Substitutions in a nanobody against ThiS

Target, the thiamine biosynthesis protein ThiS from Desulfosarcina: MIEIILNDLPQQVPANTSLEALIRDLGEADPDLIVELNGRFVYARDYATTFVTAGDRLEFINPNFGG

Starting nanobody: QVQLVESGGGLVQAGGSLRLSCAVSGRTSSTLLVGWFRQAPGKEREFVAGIRWSSGSTYVADSAKGRFTISRDNAKNSVYLQMDSLKPEDTALYYCAALDGSGGTITFSEEYMDYWGQGTQVTVSS

The predicted pose of the binder on its target:
């Protein structure tokens, strides 16, 4: 397990977890989800090939919710 | 400048094993990522497995989990892909690719890879 900061809160996730696996495991189903990793936008087509490491800052943004 | 040379491809029967090598040379930094990609005929090139050089941490695509292992040999400046339990659908041209200077972000998206080898063919017969 490693620790990341997800939406400003500590979160424990398995080591070497892809963004795709993380989104699935956390139950994020919003097709309009915006993902930022360490301040950089991540395209949905890149989720399966982008991985989190300890100390990463990850933001999940639902634009409909923030509206 | 990073240079990558693949070797180890060939013809193998289904269920067999093969080890690919990628010799890495040139100037690299502590953020070097090295990945293996493959492209089957008529398909898009896809990520198979990758490694962060500095830590040795490995990252494996779902299609390869449990069958393929990526490793490194610092003394030989090489990255290896050990492929076990090979299937005909593993037939592809296999590429070594590298991204240096990612700022610590772990990504193996094809469009970000700065350096590519020439590829080595793997053919798995039934």
């Amino acid at each position: 397990m490693i620790e990341i900061i997800l939406n400003d809160l500590p979160q424990q996730v398995p080591a070497n977890t892809s963004l795709e696996a993380l989104i699935r495991d956390l139950g994020e189903a919003d097709p309009d989800l915006i993902v930022e990793l360490n301040g950089r936008f991540v395209y949905a087509r890149d989720y399966a090939t982008t991985f989190v490491t300890a100390g990463d800052r990850l933001e999940f943004i639902n634009p409909n919710f923030g509206g | 400048q990073v240079q990558l040379v693949e070797s180890g491809g060939g013809l193998v029967q289904a269920g067999g094993s093969l080890r690919l090598s990628c010799a890495v040379s040139g100037r690299t930094s502590s953020t070097l990522l090295v990945g293996w990609f493959r492209q089957a005929p008529g398909k898009e090139r896809e990520f198979v497995a990758g490694i962060r050089w500095s830590s040795g941490s490995t990252y494996v695509a779902d299609s390869a989990k449990g069958r393929f292992t990526i490793s490194r040999d610092n003394a030989k400046n090489s990255v290896y892909l050990q492929m076990d339990s090979l299937k005909p659908e593993d037939t592809a041209l296999y590429y070594c690719a590298a991204l240096d200077g990612s700022g610590g972000t772990i990504t193996f998206s094809e469009e970000y890879m700065d350096y590519w080898g020439q590829g080595t063919q793997v053919t798995v017969s039934s």

The site centres on target Asp46, Thr49, Thr50 and Phe51, where a helix gives way to a loop. The binder's CDR3 loop runs along this stretch, while CDR2 reaches target Asn16. Residues are numbered sequentially along each chain, not by an antibody scheme, and all substitutions are in the binder. Every structure and change in binding here comes from computation, not experiment. Each mutant is compared with the working design, the best so far.

1. Problem: Binder Ser109 hydrogen-bonds to target Asp46 and Thr49, while binder Tyr112 grazes target Tyr43 and Asp46. What do S109A and Y112E do? Solution: Predicted binding is about the same, and the starting design stays. Ala109 gives up the side-chain hydrogen bonds. Glu112 forms a salt bridge with target Arg40 but lies near the negative Asp46, so gains and costs may cancel.

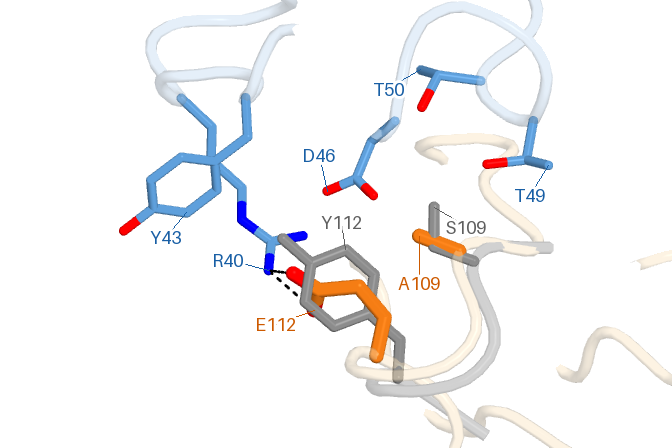
S109A and Y112E near target Arg40, Asp46 and Thr49, with old side chains gray, new ones orange and target residues blue. These views use one predicted model apiece and draw its polar contacts as dashes; the text follows the consensus of the predictions, so the two can differ.

2. Problem: In CDR3, Thr105 brushes target Leu37 and Asn38, and Glu111 pairs with target Arg45 while lying near Asp46. How does a mutant with T105I and E111S fare? Solution: It outperforms the start in silico and becomes the working design. Ile105 rests against target Leu37 and Arg40, binder Gly104 gains a backbone hydrogen bond to target Asn38, and Ser111 makes no lasting contact. Added nonpolar packing, less charge repulsion or both may outweigh the lost salt bridge.

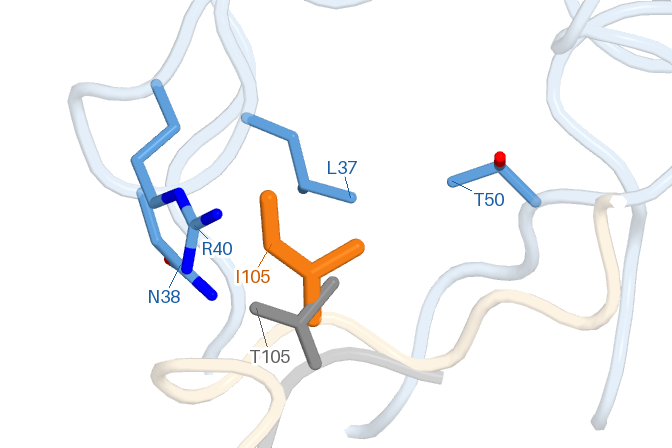
T105I beside target Leu37, Asn38 and Arg40.

3. Problem: Tyr59 in CDR2 lies against target Asn16 and Phe51, and binder Tyr112 skims target Arg40 and Asp46. What follows from Y59M with Y112D? Solution: The mutant is predicted to bind far worse, and no reliable complex emerges. Losing the aromatic ring at 59 or adding an acid near target Asp46 could be responsible.

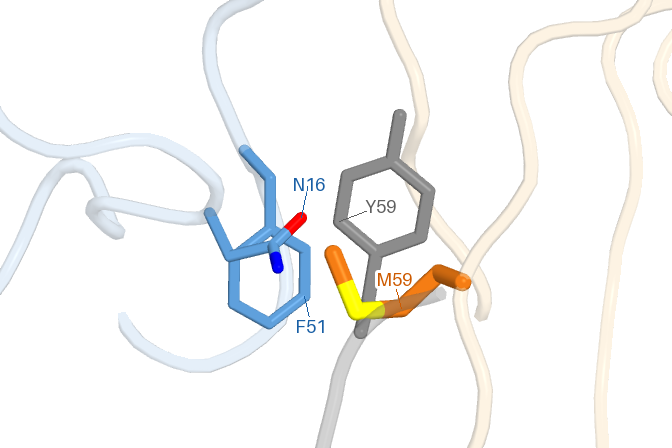
Y59M with target Asn16 and Phe51.

4. Problem: Binder Ser109 sits against target Asp46, hydrogen-bonding to it and to Thr49. What is the effect of S109D alone? Solution: It underperforms badly in silico. The binder cannot be placed with confidence, but repulsion between the new carboxylate and target Asp46 is a likely cause.

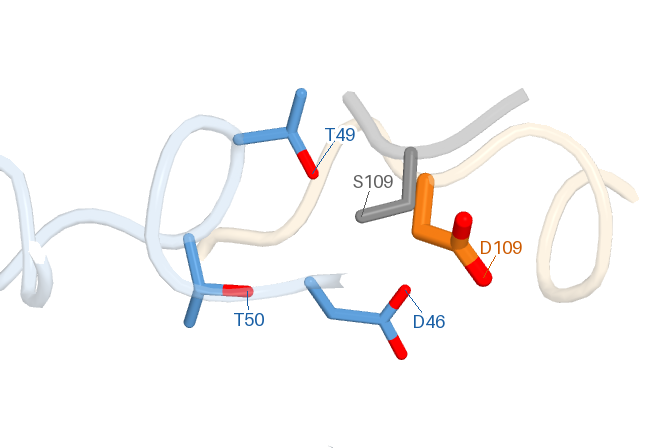
S109D with target Asp46, Thr49 and Thr50.

5. Problem: In CDR3, Thr107 hydrogen-bonds to target Thr49 and Thr50, while Phe108 pairs its backbone with target Thr49 and leans on Phe51. How do T107Q and F108Y compare? Solution: Predicted binding falls steeply, leaving no dependable picture of the contacts. The longer glutamine or the added tyrosine hydroxyl may fit poorly where the two backbones run so close.

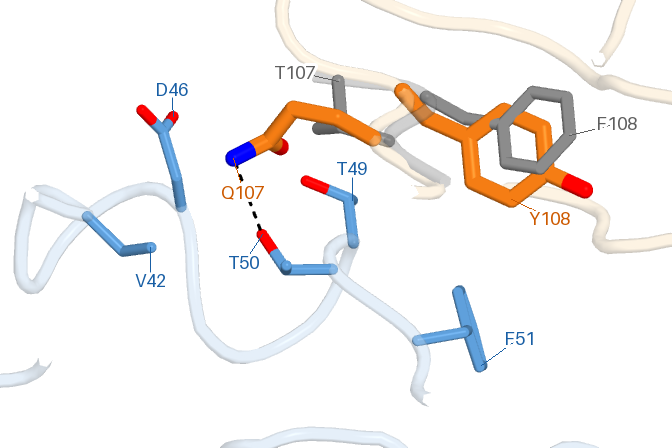
T107Q and F108Y near target Thr49, Thr50 and Phe51.

6. Problem: Binder Ile105 contacts target Leu37 and Arg40, Ile106 meets target Phe51 through packing and backbone pairing, and Tyr112 lightly touches target Arg40 and Asp46. What happens with I105V, I106V and Y112N? Solution: This mutant is predicted to bind worse. Both valines keep their partners, and Val106 adds target Thr53, but Asn112 only grazes target Asp46 and binder Ser109 loses a hydrogen bond to target Thr49. The smaller side chains may bury less surface.

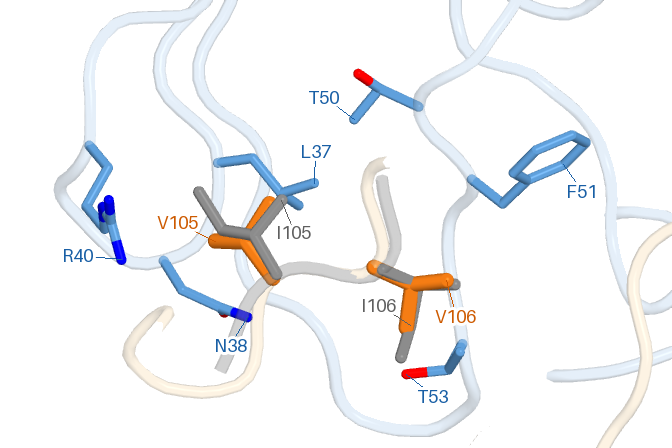
I105V and I106V with target Leu37, Arg40, Phe51 and Thr53.

7. Problem: In CDR2, Arg52 has no stable target contact and Ser57 just reaches target Asn16. Binder Ser109 still bonds to target Asp46 and Thr49. What do R52L, S57T and S109A achieve? Solution: The mutant roughly ties in silico and is not kept. Leu52 and Thr57 add no contacts, while Ala109 retains packing against target Asp46 and a backbone hydrogen bond to Thr49. The serine hydroxyl appears dispensable.

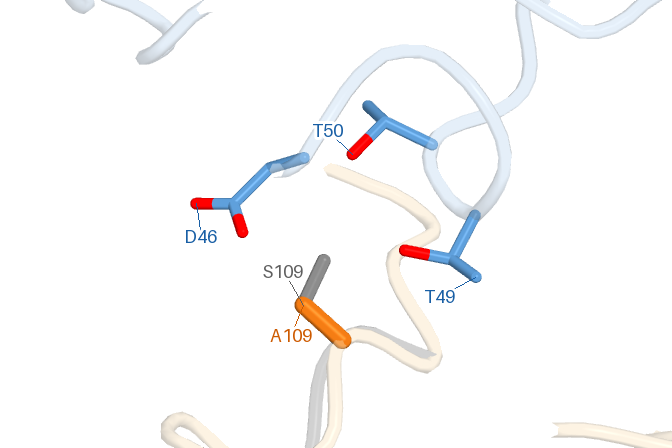
S109A beside target Asp46, Thr49 and Thr50.

8. Problem: Binder Ile105 rests on target Leu37 and Arg40, and Phe108 engages target Thr49 and Phe51. What results from I105Y with F108I? Solution: The pair underperforms by a wide margin in silico, with no trustworthy binding arrangement. Tyrosine may be too bulky at 105, or isoleucine may poorly replace the ring against target Phe51.

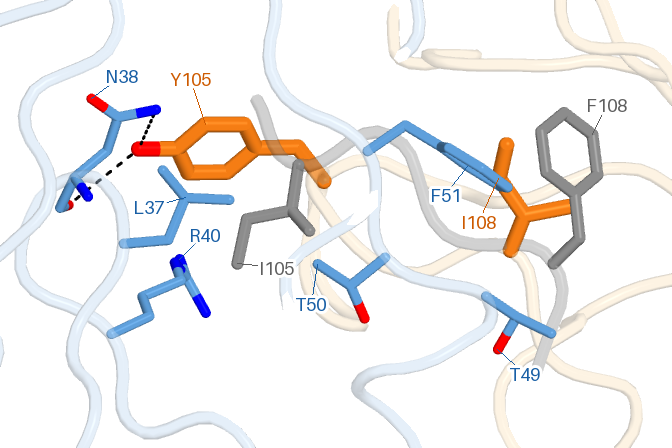
I105Y and F108I among target Leu37, Arg40, Thr49 and Phe51.

9. Problem: Binder Tyr59 contacts target Asn16 and Phe51, Gly104 bonds through its backbone to target Asn38, and Ser109 bonds to target Asp46 and Thr49. How do Y59T, G104R and S109T fare? Solution: Much worse binding is predicted, and the complex is too uncertain to interpret. Removing a ring, restricting a flexible glycine backbone and adding a branch beside target Asp46 could each contribute.

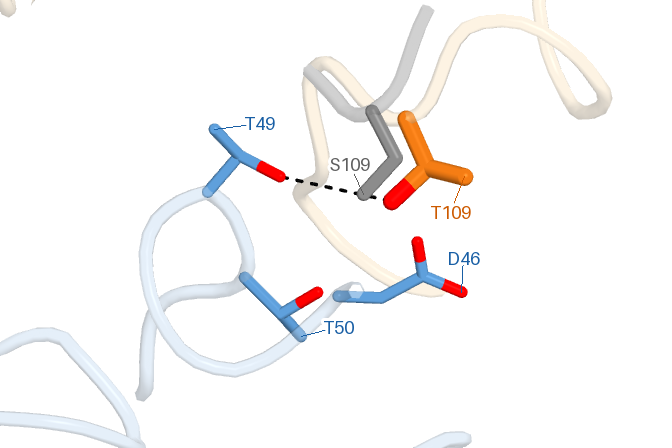
S109T near target Asp46, Thr49 and Thr50.

10. Problem: Binder Tyr59 lies on target Asn16 and Phe51, and Ile105 on target Leu37 and Arg40. What about Y59D with I105W? Solution: The mutant is predicted to bind far worse and finds no convincing placement. Aspartate probably makes a poor neighbour for target Phe51, and tryptophan may overfill the space that isoleucine occupies.

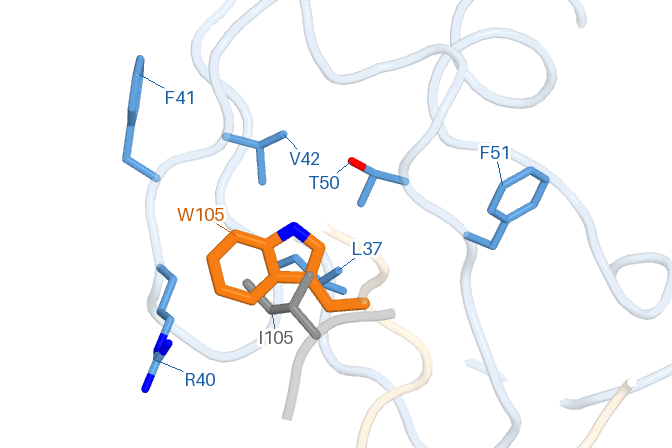
I105W with target Leu37, Arg40, Phe41 and Val42.

11. Problem: Binder Ser109 hydrogen-bonds to target Asp46 and Thr49, and Tyr112 skims target Arg40 and Asp46. What do S109A and Y112E do now that T105I and E111S are present? Solution: They outperform the working design in silico and are carried forward. Ala109 nestles against target Asp46, and binder Ile106 reaches target Thr53. Glu112 again bridges to target Arg40, this time without the close approach to Asp46. The earlier removal of binder Glu111 may make a new acid easier to accommodate.

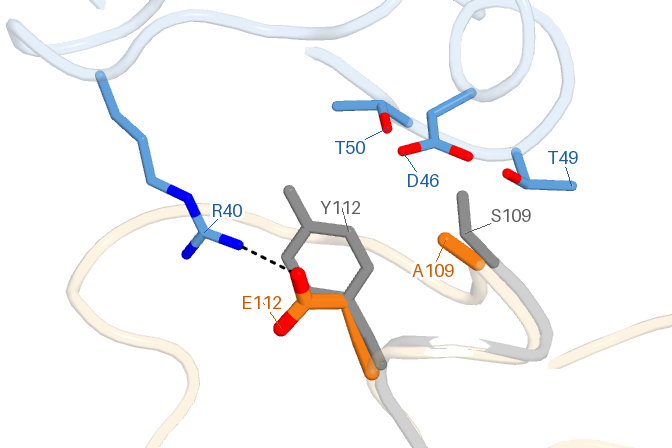
S109A and Y112E with target Arg40, Asp46 and Thr49.

12. Problem: Leu32 in CDR1, Arg52 in CDR2 and Gly103 in CDR3 all lack a persistent target contact. What comes of L32Y, R52D and G103V? Solution: Better binding is predicted, making this the working design. Val103 now lies against target Arg40, although binder Ile106 leaves target Thr53. The valine may help by covering the arginine's hydrocarbon stem, but indirect effects of Tyr32 and Asp52, which gain no contacts, cannot be excluded.

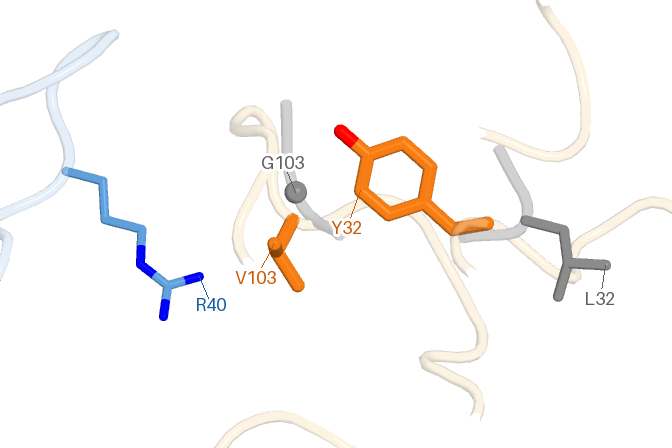
G103V and L32Y, shown with target Arg40.

13. Problem: Binder Tyr59 still meets target Asn16 and Phe51, and Ile105 meets target Leu37 and Arg40. How does Y59L with I105V compare? Solution: It underperforms heavily in silico, and its position on the target is unresolved. Val105 kept its contacts in mutant 6, which casts more suspicion on the loss of Tyr59, though the backgrounds differ.

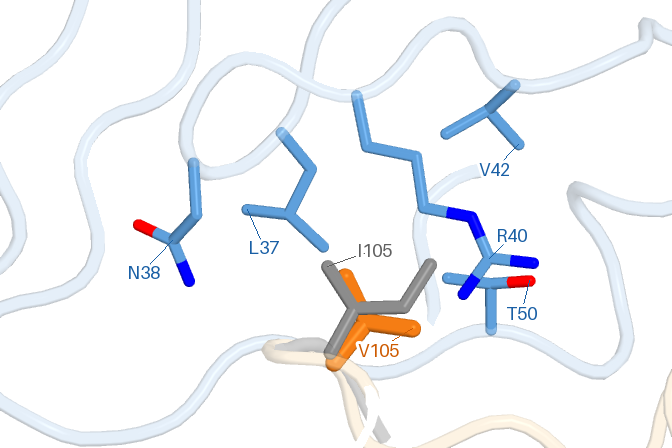
I105V near target Leu37, Asn38 and Arg40.

14. Problem: Binder Thr107 hydrogen-bonds to target Thr50, Phe108 engages target Thr49 and Phe51, and Glu112 pairs with target Arg40. What do T107I, F108Y and E112R do? Solution: The mutant is predicted to bind much worse. Ile107 touches target Asp46 and Thr50 without the hydrogen bond, Tyr108 keeps the old contacts and adds a backbone bond to target Thr49, and Arg112 has no stable partner. The lost hydrogen bond and salt bridge are plausible causes, though the tyrosine may also cost something.

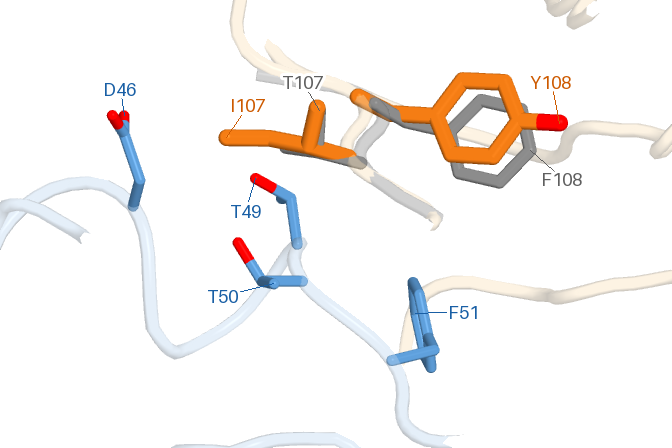
T107I and F108Y beside target Asp46, Thr49, Thr50 and Phe51.

15. Problem: Binder Ala109 sits against target Asp46, with a backbone hydrogen bond to Thr49. What does A109F change? Solution: Predicted binding drops sharply. Phe109 contacts target Arg45 and Asp46, but the backbone bond disappears, suggesting that the large ring pushes the loop out of place.

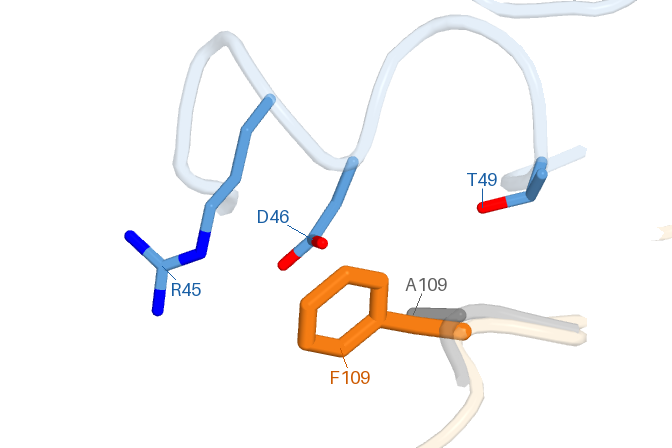
A109F with target Arg45, Asp46 and Thr49.

16. Problem: Thr31 in CDR1 makes no lasting contact with the target. What is the effect of T31I? Solution: The mutant outperforms the working design in silico and replaces it. Ile31 has no steady partner either, although binder Ile106 regains target Thr53. Any effect is presumably indirect, as the contacts do not clearly explain it.

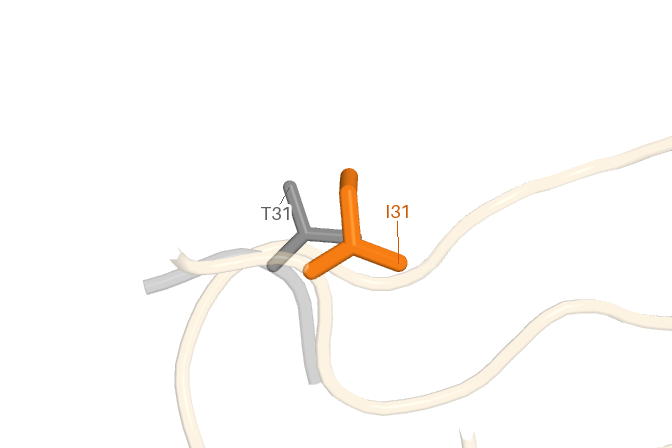
T31I, with no target residue near enough to draw.

17. Problem: Binder Tyr59 contacts target Asn16 and Phe51, Ile106 contacts target Phe51 and Thr53, and Thr107 bonds to target Thr50. How do Y59F, I106V and T107G fare? Solution: They are predicted to bind far worse. Phe59 keeps its partners and adds target Thr53, which Val106 loses. Gly107 only brushes target Thr49 and Thr50, and binder Ala109 no longer rests on target Asp46. A loosened CDR3 seems likely, though no single substitution can be blamed.

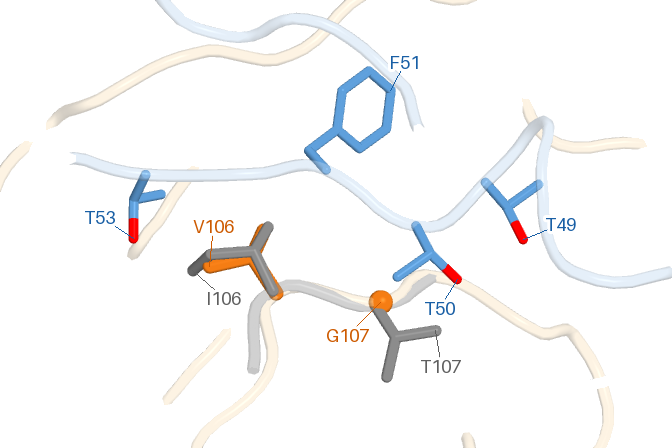
I106V and T107G near target Thr49, Thr50, Phe51 and Thr53.

18. Problem: Thr58 in CDR2 lightly touches target Asn16. What follows from T58D? Solution: Predicted binding is essentially unchanged, and the working design stands. Asp58 makes a backbone hydrogen bond to target Asn16, which apparently adds little.

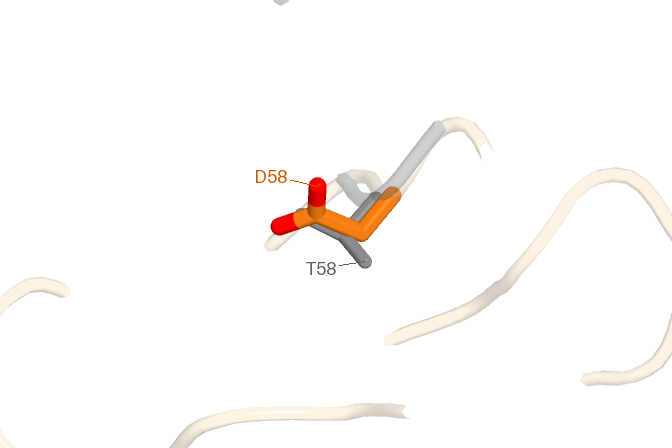
T58D, with no target residue within drawing range.

The best design is mutant 16, which carries T31I, L32Y, R52D, G103V, T105I, S109A, E111S and Y112E. It is predicted to bind far better than the start, and its interface is modelled with confidence.

Final nanobody: QVQLVESGGGLVQAGGSLRLSCAVSGRTSSIYLVGWFRQAPGKEREFVAGIDWSSGSTYVADSAKGRFTISRDNAKNSVYLQMDSLKPEDTALYYCAALDGSVGIITFAESEMDYWGQGTQVTVSS

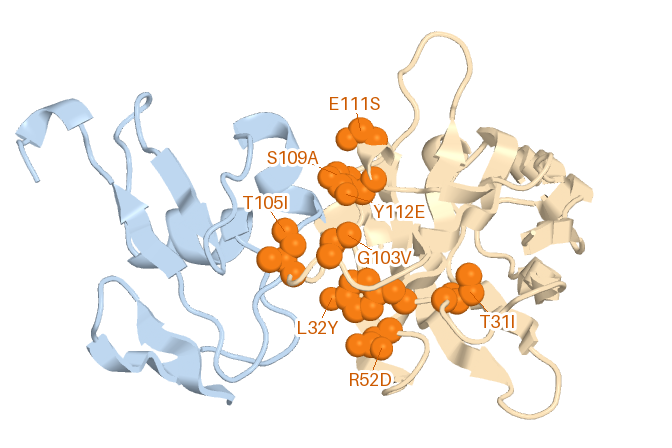
The final complex, with the target pale blue, the binder pale orange and side chains that differ from the start as orange spheres.

The predictions favor a CDR3 that pairs its backbone with the target's, binder Ile106 with target Phe51 and binder Phe108 with target Thr49. Between them, Thr107 offers a hydroxyl to target Thr50. Binder Phe47 in the framework, Tyr59, Ile106 and Phe108 surround target Phe51 with aromatic and nonpolar surface. Every mutant altering 59, 106, 107 or 108 underperforms in silico, though none of these positions is tested alone.

Beside this core, the predictions favor medium-sized branched side chains, Val103 against target Arg40 and Ile105 against target Leu37 and Arg40. They also favor glutamate at 112 to pair with that arginine, in a design that lacks Glu111. Binder position 109 is best kept small and neutral, as alanine or serine. The clearest things to avoid are an acid or a large ring there, next to target Asp46. Combined substitutions also argue, less firmly, against aromatic bulk at 105 and a positive charge at 112.